# Side-chain preferences of a minibinder against an Mrr domain protein

This site on a type IV restriction endonuclease Mrr domain-containing protein poses a mixed chemical problem: its largely helical surface interleaves acidic side chains, which favor water or polar partners, with leucines and tyrosines, which favor burial. A 94-residue minibinder meets it with two helices. All structures and binding outcomes here are computed predictions, not laboratory measurements.

Target: MSEIIDLIKWLDNCPAGKKGWREFEDLCVDILKFLFVPPLVEPKIQSRTYSGINRRDAVFPNRNFEQTKGWGLLLRELNARMVLFEFKNYDLTEIGKEEVIQTDNYLTEPMGRLGIMVCNKLPNNTAHIQRNTLYSRNRKVIIFMTKAHLKEMLLIKERGEDPCDLIIDLVEEFYLQHE

Starting binder: NRRRRELLREFKRELRKARRFIKELIRSGEFSSEDKRELREAQYYFLRMFLRLKSEYFSGASFEFLRDRYEEFLDAFFEFQQEWRERRRRRRRR

Here is the predicted structure of the unmutated complex.
């Protein structure tokens, strides 16, 4: 039985919203560690409290200074020394510009210019507009990563290929769409 | 500065074509794993050409300088297309 099949099944069955919030975060962290450690360093899980609700981010140190592809390319292109993943598992509420602003607030100079929002549903148009603004003003890149992207990366890894190639592709798509 | 912006937009359009071409070859099922690795290397090669031009654009490089970079990409993409169209024809004849 492939561990990848089990992860995909778990991802498909994770409840949206508050019911599945911690399960979604835990699962995504497990998937990201499986996908990217190595060549990223083991993540530091950050907890923040907002209105009595804990929120978690995963920050993976990136030490791939000699690598010309994948995380090494992102390190040079975006100064992605610390790869930030934020998790959004919303039921009825849309994932909008406020979520992009939150991610932006964590991208301080030492973190670098790459942030990844791991979302249970596609962000809305206001989120897209906000990330375009961030790139225009501050050269920060916010990637919207869905459950479908996570599954695709698991399949890439199963083939013995580099799942970071999908993240590179998403960054490239963002550059091509940006005016 | 309008010419520089239009050049960047044109490069983006051509890079989209290169990406589609490569992805279609990879997804076709007609090529070996070794060929697919070569196609992925080409993806990085064209991406790096674009990233270099983008960096030069934002650093204020002249239109003429950027045009020369873009023409290098067009030549490389044309040669790449001819090579892989020929490889595809050979495989289909078998």
């Amino acid at each position: 039985m492939s561990e990848i099949i089990d992860l995909i099944k778990w991802l498909d069955n994770c409840p949206a919203g508050k019911k599945g919030w911690r399960e979604f975060e835990d699962l995504c962290v497990d998937i990201l560690k499986f996908l990217f450690v190595p060549p990223l360093v083991e993540p530091k899980i950050q907890s923040r409290t907002y209105s009595g609700i804990n929120r978690r981010d995963a920050v993976f140190p990136n030490r791939n200074f000699e690598q010309t592809k994948g995380w090494g390319l992102l390190l040079r292109e975006l100064n992605a020394r610390m790869v930030l993943f934020e998790f959004k598992n919303y039921d009825l509420t849309e994932i909008g510009k406020e979520e992009v602003i939150q991610t932006d607030n964590y991208l301080t100079e030492p973190m670098g210019r790459l942030g990844i929002m791991v979302c249970n549903k596609l962000p809305n148009n206001t989120a897209h507009i906000q990330r375009n603004t961030l790139y225009s003003r501050n050269r920060k890149v916010i990637i919207f990563m869905t459950k479908a992207h996570l599954k695709e990366m698991l399949l890439i890894k199963e083939r013995g290929e580099d799942p970071c190639d999908l993240i590179i592709d998403l960054v490239e798509e963002f550059y091509l769409q940006h005016e | 500065n309008r010419r520089r912006r239009e050049l960047l937009r044109e490069f983006k359009r051509e890079l989209r074509k290169a990406r589609r071409f490569i992805k279609e070859l990879i997804r076709s099922g007609e090529f070996s794993s070794e060929d697919k690795r070569e196609l992925r290397e080409a993806q990085y090669y064209f991406l790096r050409m674009f990233l270099r031009l983008k960096s030069e654009y934002f650093s204020g490089a002249s239109f003429e300088f950027l045009r020369d970079r873009y023409e290098e990409f067009l030549d490389a993409f044309f040669e790449f297309q001819q090579e892989w169209r020929e490889r595809r024809r050979r495989r289909r004849r078998r």

Each round makes swaps in the baseline, the best design so far.

## 1. Positions 12 and 44

With K to I at position 12 and Y to L at position 44, the binder is predicted to grip far worse. Originally, binder K12 hydrogen-bonds to the target backbone at Y175 and H178, while binder Y44 lies against target K69, L73 and I168 and hydrogen-bonds to D165. The variant cannot be placed reliably, and neither swap can be blamed alone.

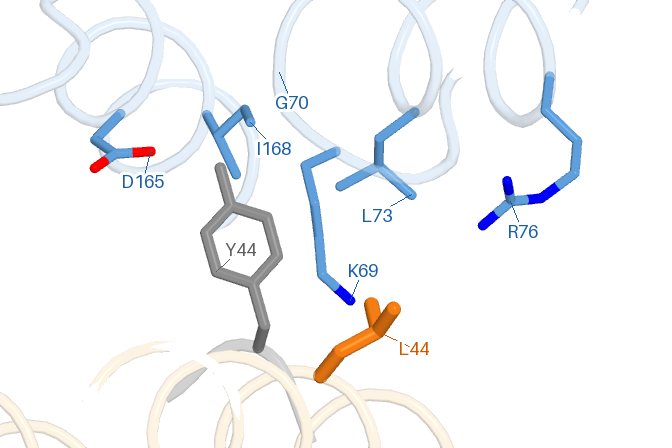
Y (gray) to L (orange) at position 44, with target residues including K69, L73, D165 and I168 in blue. In every panel, a dashed line is a polar contact in that particular model; the text follows the consensus of the predictions, so the two can differ.

## 2. Position 41

Against the baseline, E to L at position 41 gives much weaker predicted binding. Binder E41, on helix 2, forms a salt bridge with target K69, whereas leucine finds no lasting partner. This spot by a target loop probably prefers a polar group.

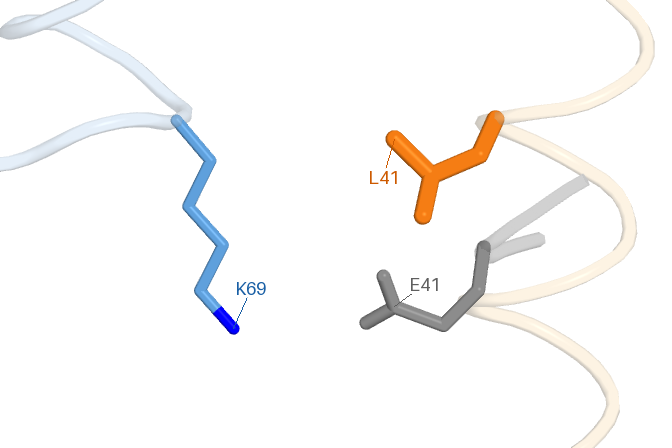
E to L at position 41, with target K69.

## 3. Position 51

L to M at position 51 looks like an improvement in the prediction. On helix 2, methionine keeps leucine's contacts with target L73, E77 and Y175 and also reaches L78. Its flexible, unbranched chain plausibly fits this largely nonpolar patch better. The swap joins the baseline.

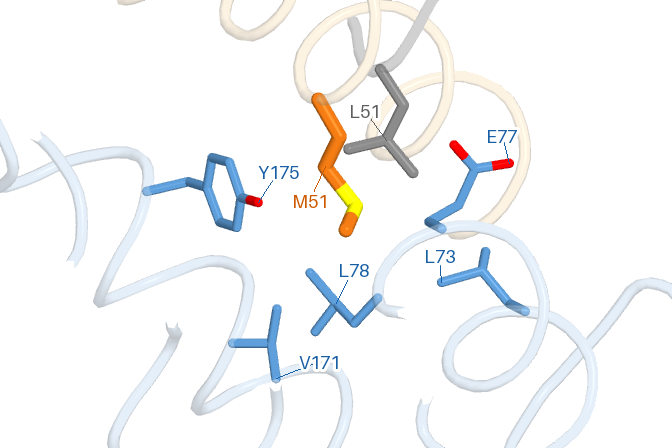
L to M at position 51, with target L73, E77, L78 and Y175.

## 4. Position 19

R to Y at position 19 sharply lowers predicted affinity. From helix 1, the arginine forms salt bridges with target D169, E172 and E173; the variant has no dependable pose. A large neutral ring may fit poorly among these acids.

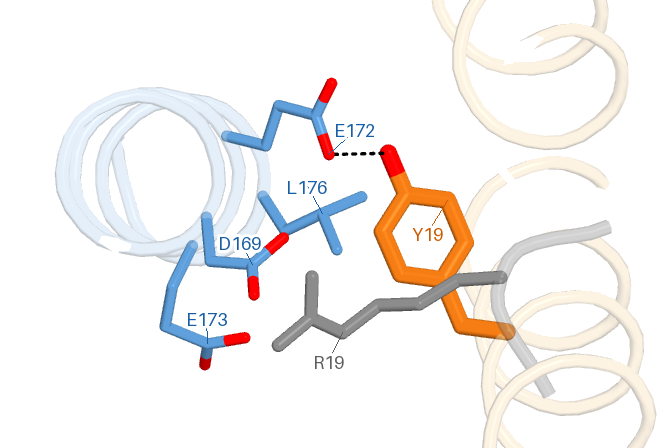
R to Y at position 19, with target D169, E172 and E173.

## 5. Positions 48 and 50

With R to E at position 48 and F to L at position 50, the modelled grip is about the same. Binder E48 still touches target E77 and gains a salt bridge to target R76, perhaps offset by repulsion from E77. Leucine, like phenylalanine, rests on target Y175. Neither swap is kept.

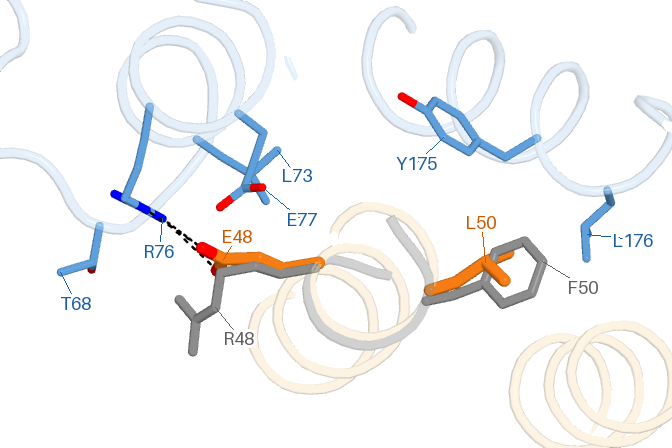
R to E at position 48 and F to L at position 50, with target R76, E77 and Y175.

## 6. Positions 37 and 44

The variant with R to K at position 37 and Y to W at position 44 is predicted to bind far more weakly than the baseline. Both positions lose polar bonds to target D165. The binder shifts, with tryptophan leaving target K69 and G70 for E77 and E172. The larger ring may drive this, though its effect is not isolated.

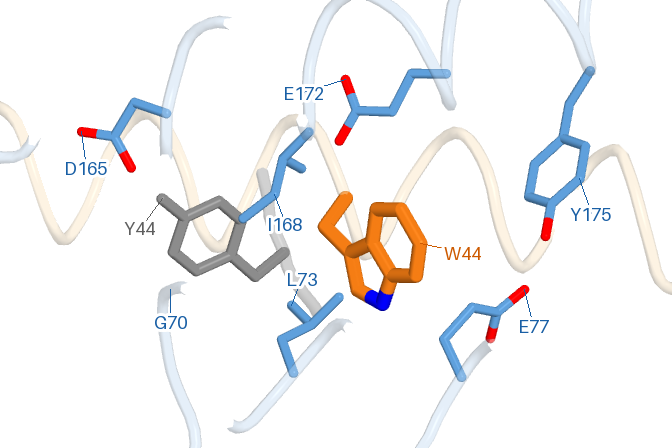
Y to W at position 44, with target L73, E77, I168 and E172.

## 7. Position 47

L to I at position 47 looks like a step backward in predicted binding. Either residue touches target E172 from helix 2, but binder M51 loses contact with target L73. Branching next to the backbone may disturb neighboring packing.

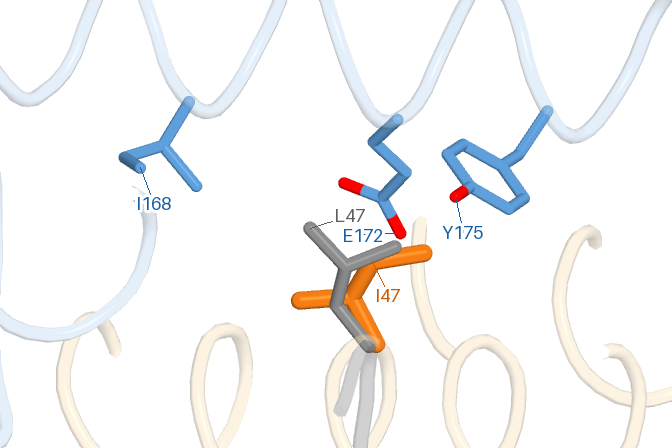
L to I at position 47, with target I168, E172 and Y175.

## 8. Position 47

L to M at position 47 greatly reduces computed affinity. Methionine reaches target I168 as well as E172, yet binder K23 and R40 lose their salt bridges to target D169. The longer chain seems to gain contact at the expense of the surrounding fit.

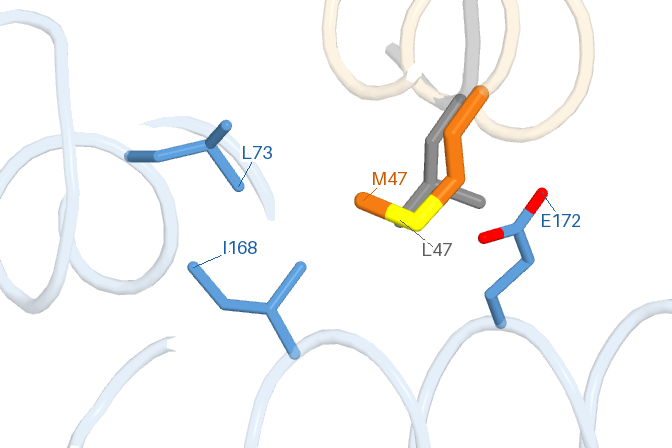
L to M at position 47, with target L73, I168 and E172.

## 9. Positions 50 and 54

With F to Q at position 50 and K to D at position 54, the predicted grip is worse. Glutamine retains target Y175 and adds L176. Aspartate touches only target Y175, giving up lysine's hydrogen bonds and its packing against target Y135 and H178. Shorter reach may matter, but either swap could contribute.

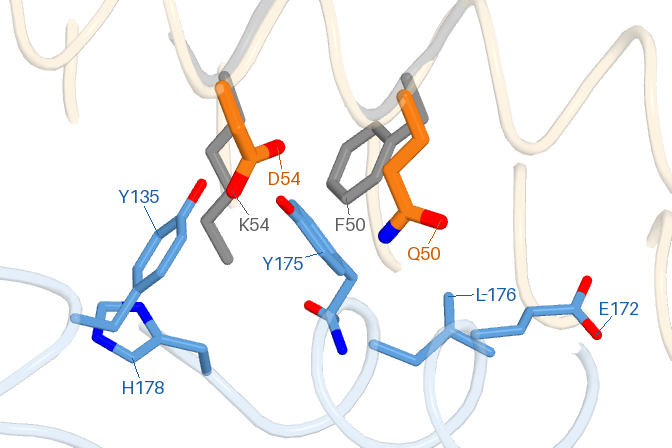
F to Q at position 50 and K to D at position 54, with target Y135, Y175 and H178.

## 10. Positions 15 and 47

Relative to the baseline, L to I at position 15 with L to A at position 47 is expected to bind more weakly. The positions keep their respective target partners, L176 and E172, but salt bridges to target D165 and D169 are lost elsewhere. Alanine may underfill leucine's space, although the pair leaves the cause open.

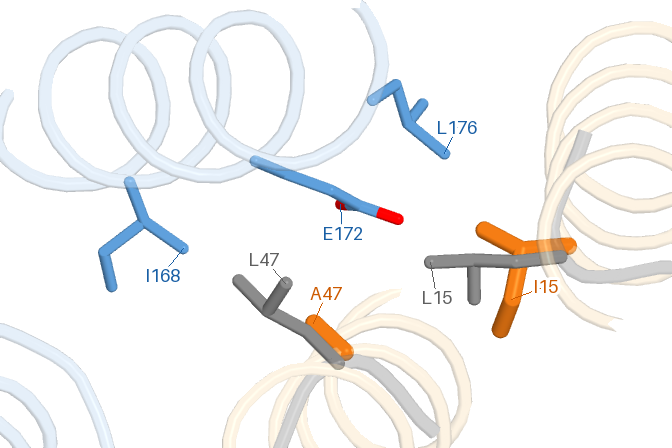
L to I at position 15 and L to A at position 47, with target I168, E172 and L176.

## 11. Position 15

L to A at position 15 looks neutral in the prediction. Alanine, on helix 1, only grazes target L176, where leucine sits snugly. Binder F50 now meets that target residue and may compensate. The baseline stands.

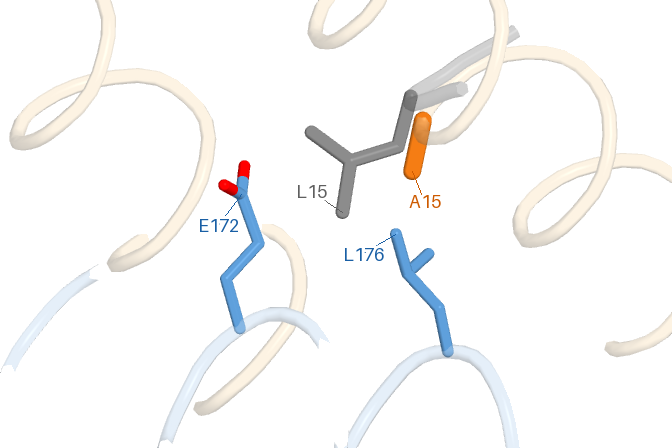
L to A at position 15, with target E172 and L176.

## 12. Positions 23 and 50

K to R at position 23 and F to H at position 50 leave predicted affinity essentially unchanged. Lysine's salt bridge to target D169 gives way to a glancing contact, while histidine preserves the packing against target Y175. That bridge appears dispensable here. Neither swap is retained.

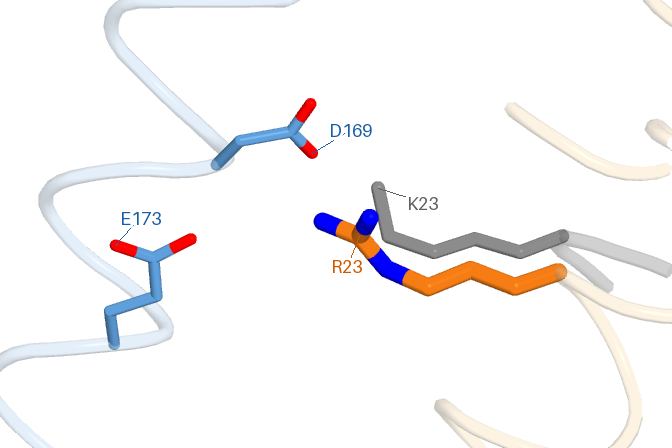
K to R at position 23, with target D169 and E173.

## 13. Position 51

With M to E at position 51, the computed grip is far worse. Methionine nestles among target L73, E77, L78 and Y175, whereas the variant finds no convincing placement. Burying a carboxylate beside the target's acidic E77 is probably costly.

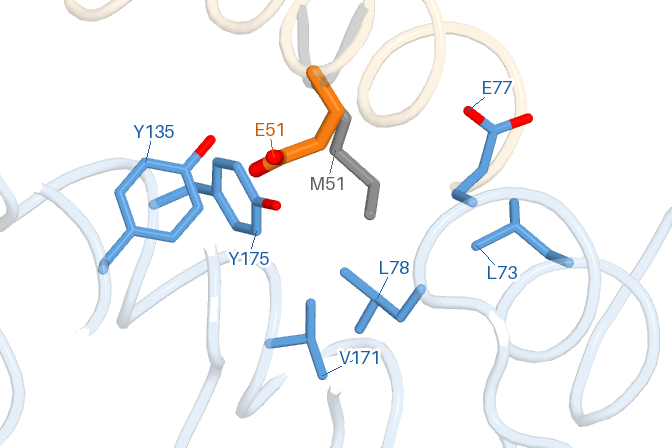
M to E at position 51, with the variant overlaid on the earlier pose beside target L73, E77, L78 and Y175.

## 14. Positions 37 and 54

The variant with R to K at position 37 and K to F at position 54 is predicted to bind about as well as the baseline. Position 37 loses its salt bridge to target D165. Phenylalanine covers target Y135, Y175 and H178 without lysine's hydrogen bonds, suggesting that packing can suffice there. The baseline is unchanged.

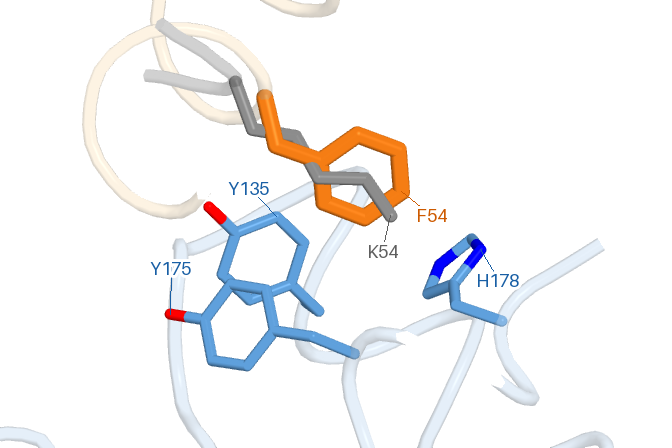
K to F at position 54, with target Y135, Y175 and H178.

## 15. Positions 41 and 51

E to D at position 41 with M to E at position 51 looks like a large predicted setback. Aspartate preserves the salt bridge to target K69, but the binder shifts, and position 51 keeps only a faint contact with target Y175. Round 13 makes the new glutamate the likelier cause.

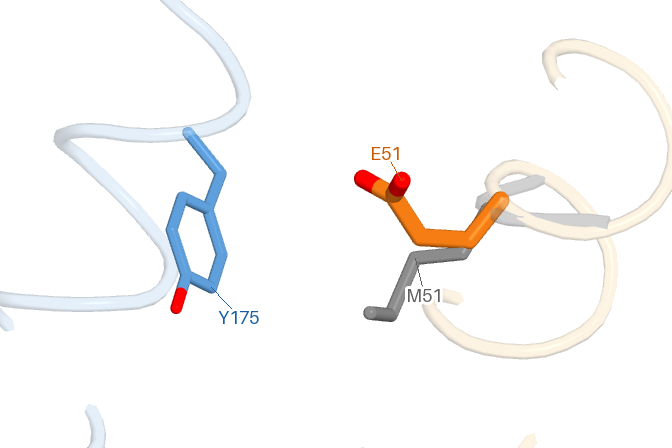
M to E at position 51, with the old binder overlaid on the new pose beside target Y175.

## 16. Position 16

R to Q at position 16 makes little difference to modelled affinity. Arginine lies against target L176 and hydrogen-bonds to its backbone, while glutamine merely brushes it. This helix 1 contact apparently contributes little, and the swap is not kept.

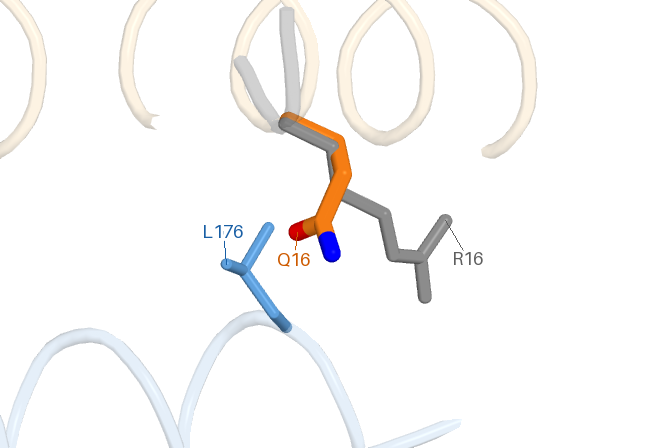
R to Q at position 16, with target L176.

## 17. Positions 44 and 54

With Y to A at position 44 and K to F at position 54, the binder is predicted to grip better. Alanine keeps only target K69 of tyrosine's partners, and phenylalanine again covers target Y135, Y175 and H178. Binder K36 gains a salt bridge to target E161, while binder E41 loses its bridge to target K69. Less bulk at position 44 may let helix 2 settle differently, but neither swap is tested alone. Both join the baseline.

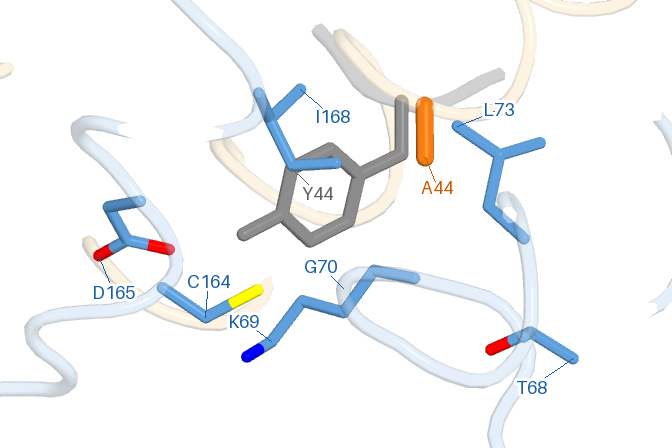
Y to A at position 44, with target K69, L73, D165 and I168.

## 18. Position 19

Against the new baseline, R to H at position 19 gives about the same predicted binding. Histidine trades arginine's salt bridges with target E172 and E173 for a hydrogen bond to E172. A compact polar ring may fit where tyrosine does not, although the baseline differs from round 4. Arginine stays.

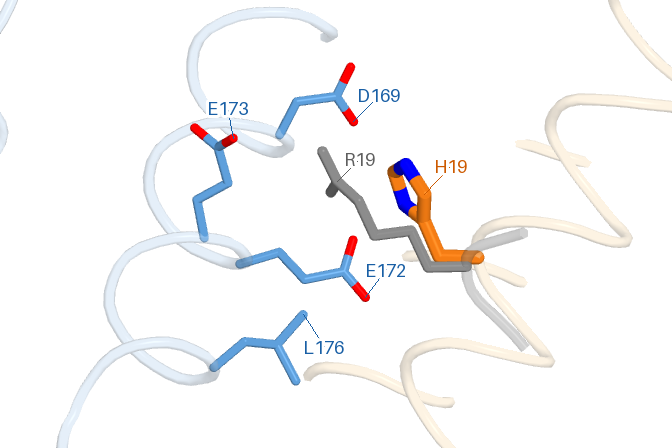
R to H at position 19, with target D169, E172 and E173.

## What the predictions favor

The best design comes from round 17 and is predicted to bind far better than the start, with a confidently modelled interface. It carries Y to A at position 44, L to M at position 51 and K to F at position 54.

Final binder: NRRRRELLREFKRELRKARRFIKELIRSGEFSSEDKRELREAQAYFLRMFMRLFSEYFSGASFEFLRDRYEEFLDAFFEFQQEWRERRRRRRRR

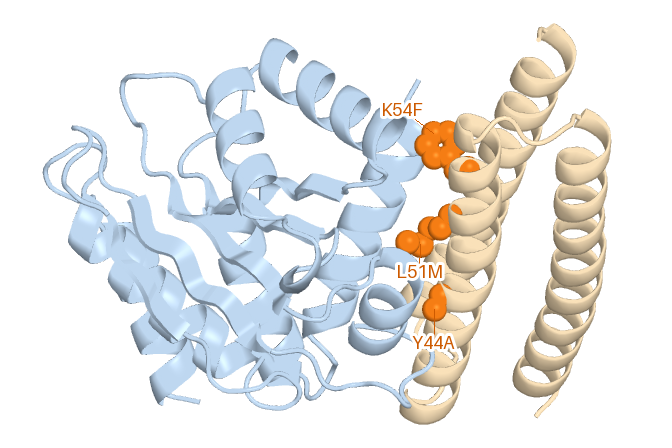
The final complex, with the target pale blue, the binder pale orange and side chains that differ from the start as orange spheres.

The predictions favor a nonpolar core on binder helix 2: methionine at position 51 against target L78 and Y175, and leucine at 47 against target E172. They also favor alanine at 44 together with phenylalanine at 54, which joins binder F58 around target Y135 and H178.

Around this core, polar side chains are preferred: glutamate at binder position 41 near target K69, and arginine or histidine at 19 facing target E172. Binder positions 15, 16, 23, 48 and 50 tolerate some change.

The predictions argue against glutamate at 51, leucine at 41, tyrosine at 19, and even conservative replacements at 47. Leucine or tryptophan at 44 and aspartate at 54 are also suspect, though each appears only alongside another swap.